# Reshaping a nanobody against an EthD family reductase

Our target is an EthD family reductase from a Rhodospirillaceae bacterium: MSENILVVLTNPVAGKEDEFNDWYSNIHIQEICQLSGFKSAQRFKLGDAQMGPGGAHGYLAIYEIDGDPAAALEALKAARPDLNMTDALDRDTTSVLTFGAITAKVTAS

Our starting binder is this nanobody, numbered sequentially along its chain: EVQLQASGGGFVQPGGSLRLSCAASGATSGTYAMGWFRQAPGKEREFVSAIALGGGETHYYADSVKGRFTISRDNSKNTVYLQMNSLRAEDTATYYCAWFIKESRGKLKTYWGQGTQVTVSS

Here is the predicted structure of the unmutated complex.
């Protein structure tokens, strides 16, 4: 388990979900994952089973960071002008956060 | 509209080589990426390789093909190639090319080729 992760919560623009997913899954996730400071990536869709009302985001991407999160974020900022970005991404609801592990990974026996 | 014609598949022994081609025609202005995906019977389609055209040309490869496959393109012919060397039985699949195009008003659309079969068997 990486000690640090980047968490990206997103929504498609209404009516553009297929375009959003085609872009994100087929090319965008590769573009981000190959930046300095990232070592893996996976996308998730909000599931049907929830403990309560659904969340505010329909989609999640988790990237494992290799090394310093600040350096990884600087690489992302430096790359942003060259990234291929879709108008199908709702920028107003996008949340980008880093988290660091505070425990060892615990697995079920 | 964009139409893609993929070719170059075939039967090859393990360790052999094939070169796939995919020619795009139609409204290809706005292309921001092009690449190859594959699908074996009963499996999900998986990423193989792509060229992204943002700020320069960047080549991406799935871990399973790094060092064996090389993607390239000829912009004057609107064609992307996949050189596949050191082929293995697990590379057997239908290979699909894709063009990723930014159309009017910033709409992104993916176009898919019809597929070309690659079979690696002794």
């Amino acid at each position: 388990m990486s000690e640090n992760i980047l968490v990206v919560l997103t929504n498609p623009v209404a009516g553009k979900e297929d375009e959003f997913n085609d872009w994100y899954s087929n090319i965008h996730i590769q573009e981000i994952c190959q930046l300095s400071g990232f070592k893996s990536a996976q996308r998730f869709k909000l599931g049907d089973a929830q403990m309560g009302p659904g969340g505010a985001h329909g989609y999640l991407a988790i990237y494992e960071i290799d090394g310093d999160p600040a350096a990884a974020l600087e690489a992302l900022k430096a790359a942003r002008p060259d990234l291929n970005m879709t108008d199908a991404l709702d920028r107003d609801t996008t949340s980008v956060l880093t988290f660091g592990a505070i425990t060892a990974k615990v697995t079920a026996s | 509209e964009v139409q893609l014609q993929a070719s170059g598949g075939g039967f090859v022994q393990p360790g052999g080589s094939l070169r796939l081609s995919c020619a795009a025609s139609g409204a290809t202005s706005g292309t921001y990426a092009m690449g190859w995906f594959r699908q074996a019977p009963g499996k999900e389609r998986e990423f193989v390789s792509a060229i992204a055209l943002g700020g320069g040309e960047t080549h991406y490869y799935a871990d399973s093909v790094k060092g064996r496959f090389t993607i390239s393109r000829d912009n004057s012919k609107n064609t992307v190639y996949l050189q596949m060397n050191s082929l293995r039985a697990e590379d057997t699949a239908t290979y699909y090319c894709a063009w990723f195009i930014k159309e009017s008003r910033g709409k992104l659309k993916t176009y898919w080729g019809q597929g070309t079969q690659v079979t690696v068997s002794s």

The site includes a helical face of the target, from E19 to Q34, where acids and amides surround W23 and I27. Beside it, a helical stretch carrying D82 leads into the loop from L83 to D87.

All structures and binding outcomes here are computed, and none is measured. We compare each variant with the template, the best design so far.

## A52I

We begin with A52I in CDR2, and predicted affinity improves. Alanine only grazes the target's I27 and E31, whereas isoleucine rests against both, probably filling spare room. The backbone of binder L53 also gains a hydrogen bond to target N84. This becomes the template.

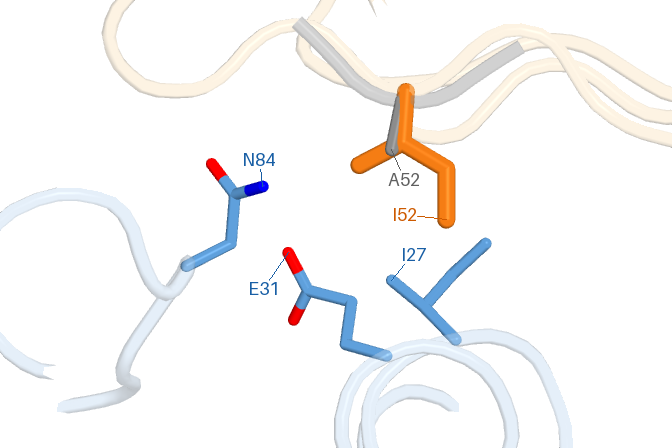
A52I beside target I27, E31 and N84, with the old side chain gray, the new one orange and target residues blue. Here and below, any dashes link polar atoms that lie close in one sampled model; a bond that most other predictions lack is treated as absent in the text.

## Y32M/G54A

Predicted affinity after Y32M/G54A is sharply reduced. In CDR1, Y32 lies against target I27 and N84, while G54 in CDR2 skims D82 and N84. The variant has no reliable placement, so we cannot tell which mutation is responsible.

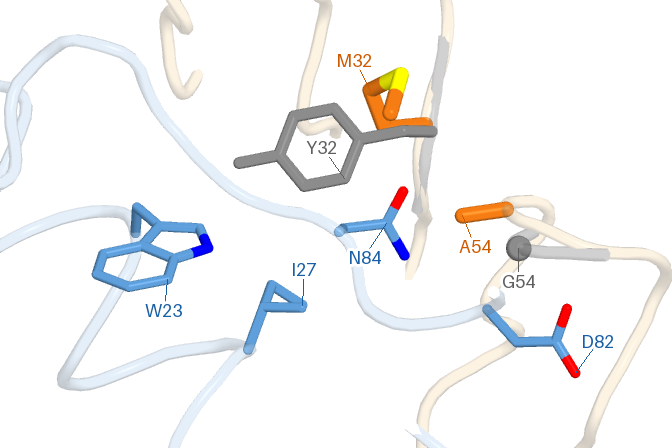
Y32M/G54A, overlaid on the template's pose, near target I27, D82 and N84.

## Y32R

Taken alone, Y32R is expected to bind far less tightly, and no convincing complex emerges. A flexible, charged arginine is probably a poor substitute for a flat ring against the target's hydrophobic I27.

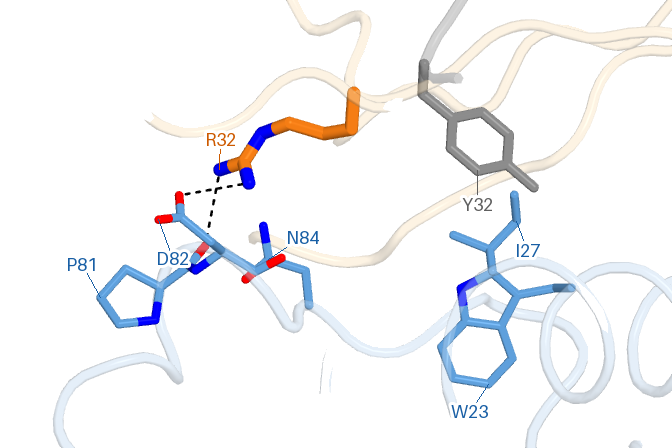
Y32R near target W23, I27 and N84.

## G54F/G55R

With G54F/G55R, modelled affinity climbs. Both CDR2 glycines scarcely reach the target. Now F54 nestles among target E31, Q34, L35, D82 and L83, while R55 meets A79 and forms a salt bridge with D82. Added nonpolar surface and complementary charge could both help.

The pose also shifts: binder Y60 gains a hydrogen bond to Q34, F47 leaves Q30, I52 trades E31 for Q30, and L53 loses its bond to N84. We carry both mutations forward.

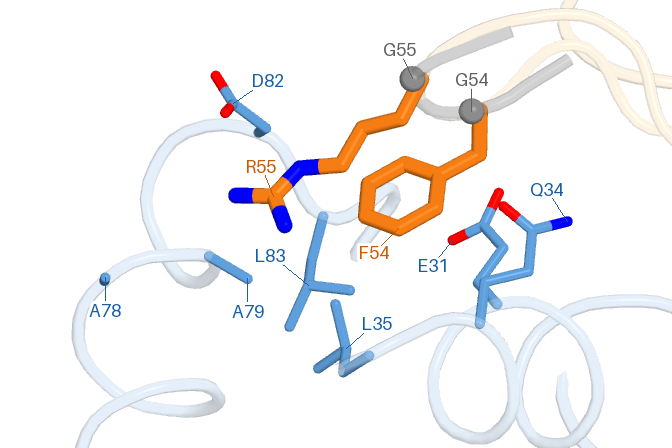
G54F/G55R, with the old binder overlaid on the new pose, near target E31, Q34, L35, A79, D82 and L83.

## K102I

Once K102I is made in CDR3, the predicted interaction is badly undermined, leaving no dependable pose. The lysine only brushes target L83 and N84, so its contacts do not explain the loss.

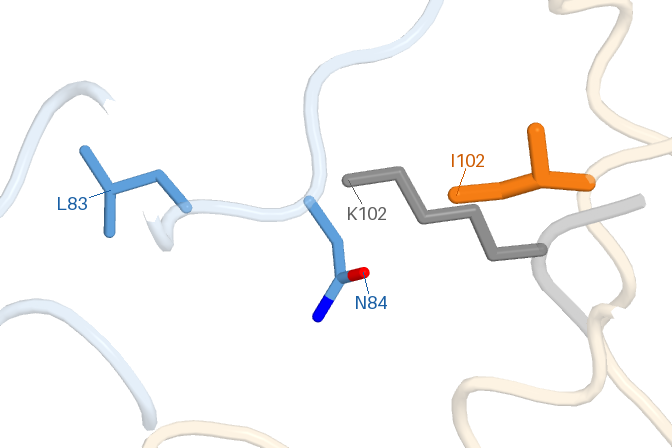
K102I near target L83 and N84.

## F54Y/L108S

Next is F54Y/L108S, and computed affinity worsens greatly. One mutation adds a hydroxyl to the ring beside target L35 and L83. The other removes a CDR3 leucine lying along W23, N84, M85 and T86. Either could upset nonpolar contact, but the variant's placement is too uncertain to say.

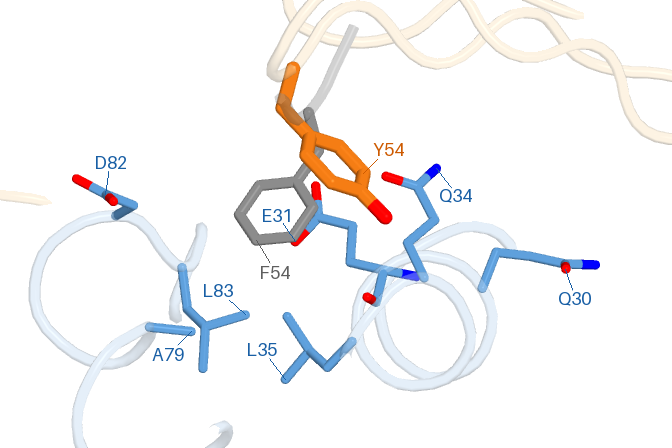
F54Y, overlaid on the template's pose, near target E31, Q34, L35 and L83.

## G106R

Predicted affinity after G106R is essentially unchanged. This CDR3 glycine has no steady contact, whereas arginine touches target D87 and R91, with a backbone-to-backbone hydrogen bond to D87. Repulsion from the positive R91 may cancel the gains. We keep the glycine.

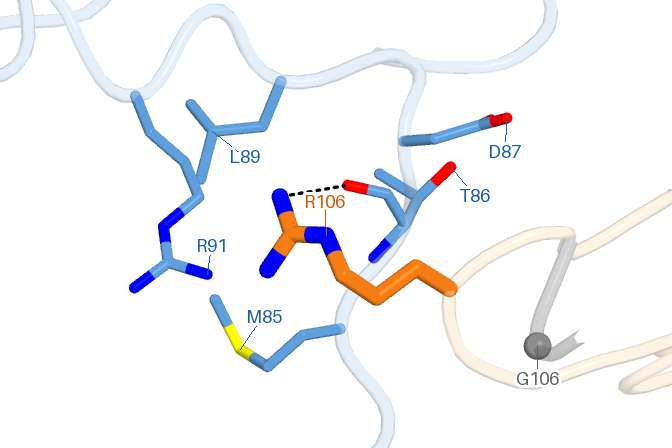
G106R, with the old binder overlaid on the new pose, near target D87 and R91.

## Y32F/F54V

The Y32F/F54V variant is predicted to bind much less tightly and finds no trustworthy pose. It removes the hydroxyl from the ring beside target I27 and N84, and shrinks the side chain reaching L35 and L83. Staying hydrophobic at both positions is apparently not enough.

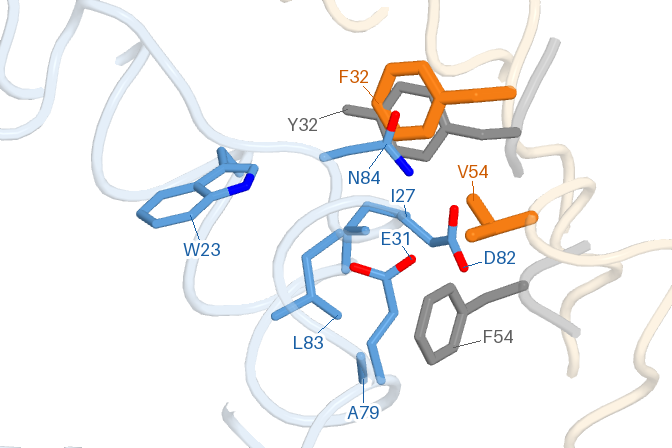
Y32F/F54V near target I27, E31, L83 and N84.

## F54R/F100W

With F54R/F100W, expected affinity falls steeply. Arginine brings charge to the spot beside target L35 and L83, while tryptophan enlarges the CDR3 ring touching I27. Without a credible complex, we cannot separate their effects.

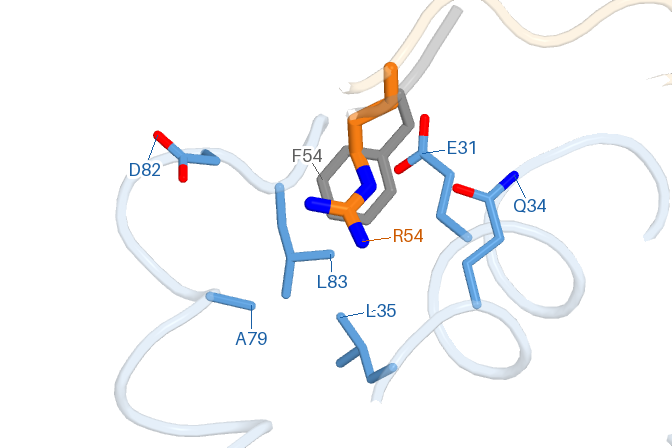
F54R, overlaid on the template's pose, near target E31, L35, D82 and L83.

## Y32K/F100I

Once Y32K/F100I is made, the modelled interaction is severely weakened and the pose becomes uncertain. Both original rings contact target I27, so the loss may reflect stripping away its aromatic cover.

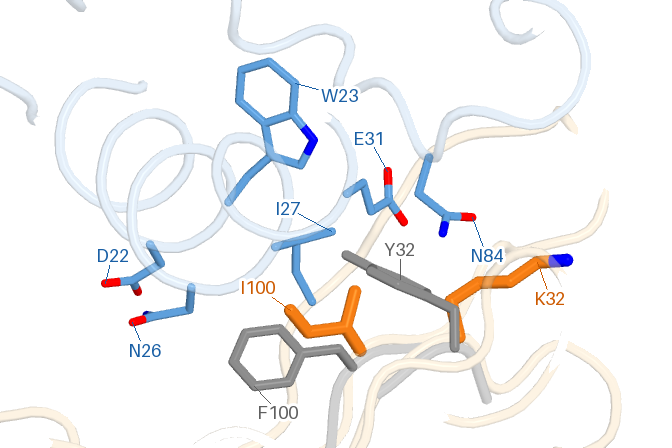
Y32K/F100I near target N26, I27 and N84.

## A33R/R55Q

Now we try A33R/R55Q, and predicted affinity is far worse, with no settled binding position. In CDR1, a bulky charge replaces the small alanine against target I27. In CDR2, neutral glutamine cannot keep the salt bridge to D82. Either could be costly.

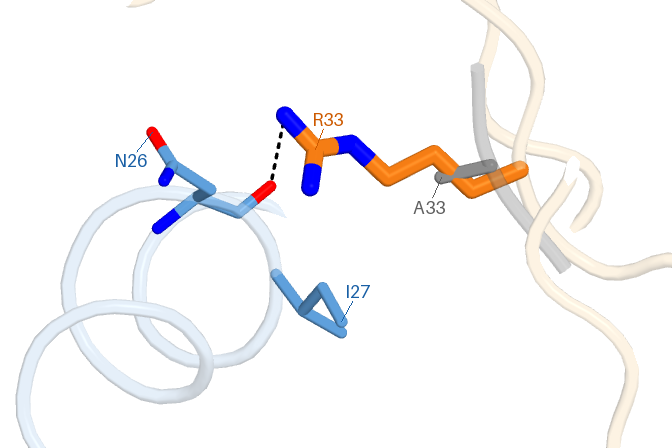
A33R near target N26 and I27.

## Y32N/F54R

Computed affinity after Y32N/F54R is greatly reduced, and the binder cannot be placed reliably. Polar side chains replace the rings against target I27 and L35. Arginine at 54 has again fared poorly, despite nearby E31 and D82, though never as a lone mutation.

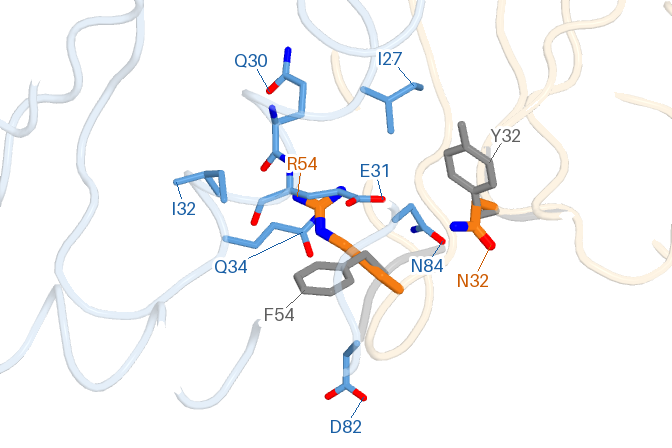
Y32N/F54R, overlaid on the template's pose, near target I27, E31, D82 and N84.

## T58I/F100W

The T58I/F100W variant is expected to bind far more tightly. In CDR2, T58 hardly reaches target Q34, whereas isoleucine sits against it. W100 keeps phenylalanine's contact with I27, extends to N26 and hydrogen-bonds to D22, using a ring NH that phenylalanine lacks.

Binder T110 also bonds to D22, Y60 moves its hydrogen bond from Q34 to the backbone of N26, and I52 regains E31, while A33 eases away from I27. The pair shares the credit and enters the template. In hindsight, F54R is the likelier problem in F54R/F100W.

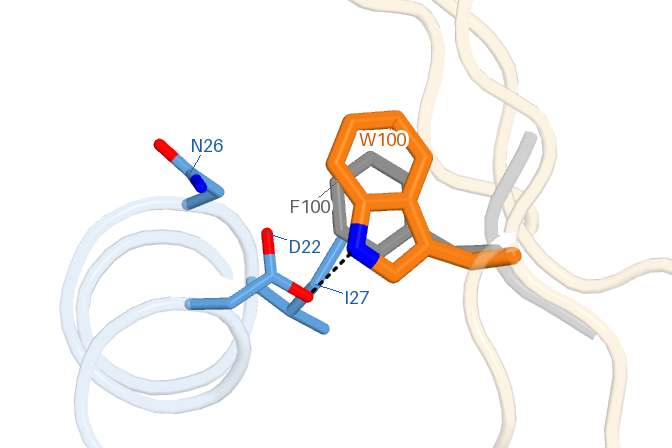
F100W beside target D22, N26 and I27.

## A33L/L108F

With A33L/L108F, predicted affinity drops sharply. L33 does make fuller contact with target I27 than alanine. But F108, while keeping N84 and reaching W23, gives up leucine's contacts with M85 and T86. Binder W100 loses its hydrogen bond to D22, and K107 its salt bridge to D87. The added bulk may displace better interactions.

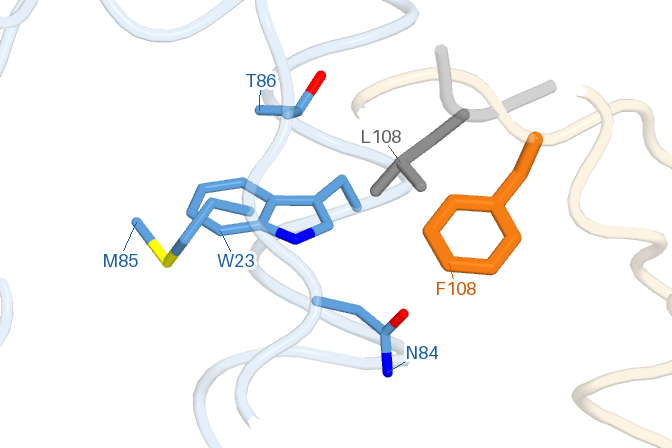
L108F near target W23, N84, M85 and T86.

## F54H

Once F54H is made, the computed interaction is heavily undermined, and no clear pose survives. This single mutation isolates position 54. Histidine is aromatic but smaller and more polar, suggesting that the patch around target L35 and L83 prefers a large, nonpolar ring.

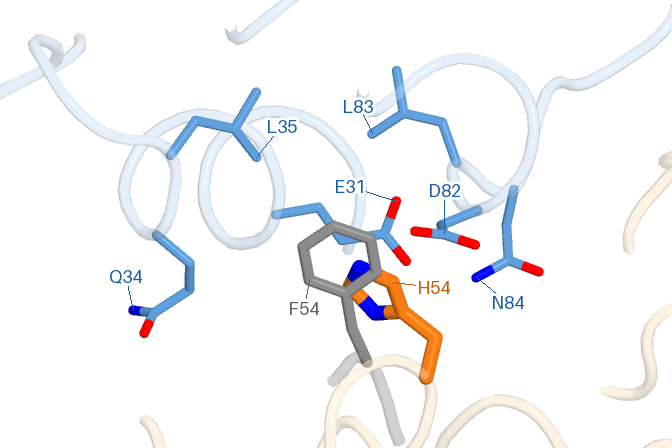
F54H, overlaid on the template's pose, near target E31, Q34, L35 and L83.

## F54G/R55K

We turn to F54G/R55K, and modelled affinity worsens dramatically, with no reliable complex. Lysine retains the positive charge that pairs with target D82, but glycine removes the ring beside L35 and L83 entirely. That charge alone does not appear sufficient.

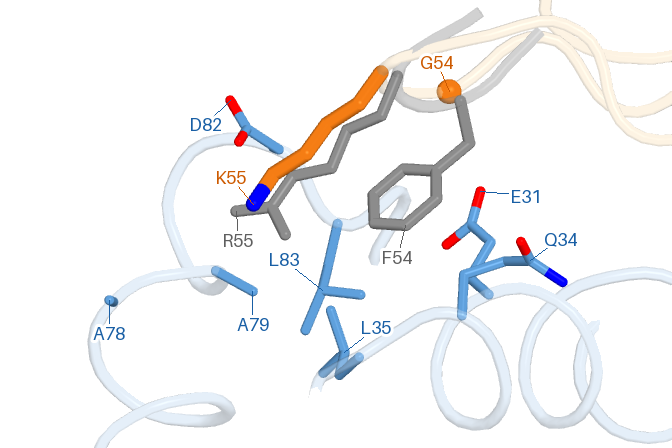
F54G/R55K, overlaid on the template's pose, near target L35, A79, D82 and L83.

## W100F/K107R

Predicted affinity after W100F/K107R is reduced. F100 keeps target I27 but loses N26 and the hydrogen bond to D22, and binder T110 loses its own bond to D22. In CDR3, R107 retains lysine's salt bridge to E19 but not to D87, and remains near the positive K16. This supports a role for tryptophan without isolating it, and the template stays.

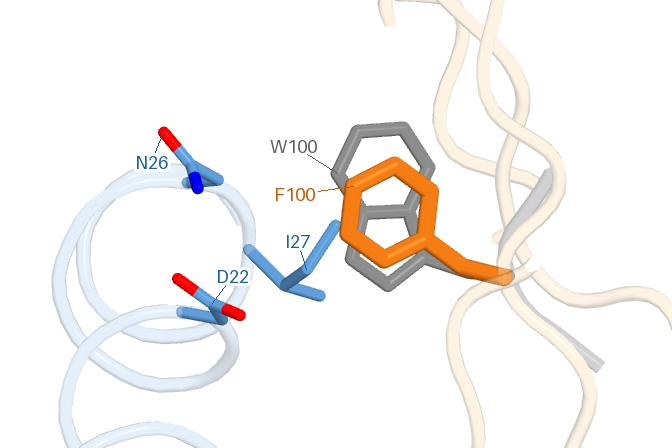
W100F beside target D22, N26 and I27.

## What this target wants

The best design carries A52I/G54F/G55R/T58I/F100W. It has a confidently modelled interface and is predicted to bind far better than the start: EVQLQASGGGFVQPGGSLRLSCAASGATSGTYAMGWFRQAPGKEREFVSAIILFRGEIHYYADSVKGRFTISRDNSKNTVYLQMNSLRAEDTATYYCAWWIKESRGKLKTYWGQGTQVTVSS

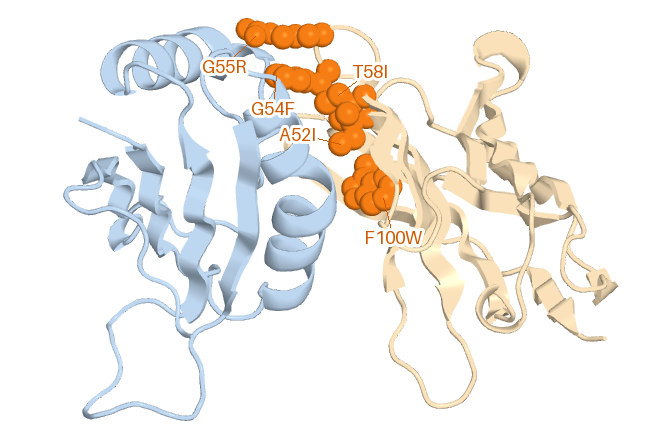
The final complex, with the target pale blue, the binder pale orange and side chains that differ from the start as orange spheres.

The predictions favor covering the target's I27 with binder Y32, I52 and W100, and placing a nonpolar ring, F54, beside L35 and L83. Along the helix, binder F37 meets N26, I58 meets Q34 and Y60 bonds to the N26 backbone. Leucine at 108 follows the target's loop from N84 to T86.

They also favor partners for the target's acids: positive R55 for D82, positive K107 for E19 and D87, and hydrogen-bond donors W100 and T110 for D22.

They argue against replacing Y32, F54 or K102, most directly with arginine, histidine and isoleucine, respectively. Enlarging A33 or changing L108 also looks risky, although that evidence comes only from paired mutations.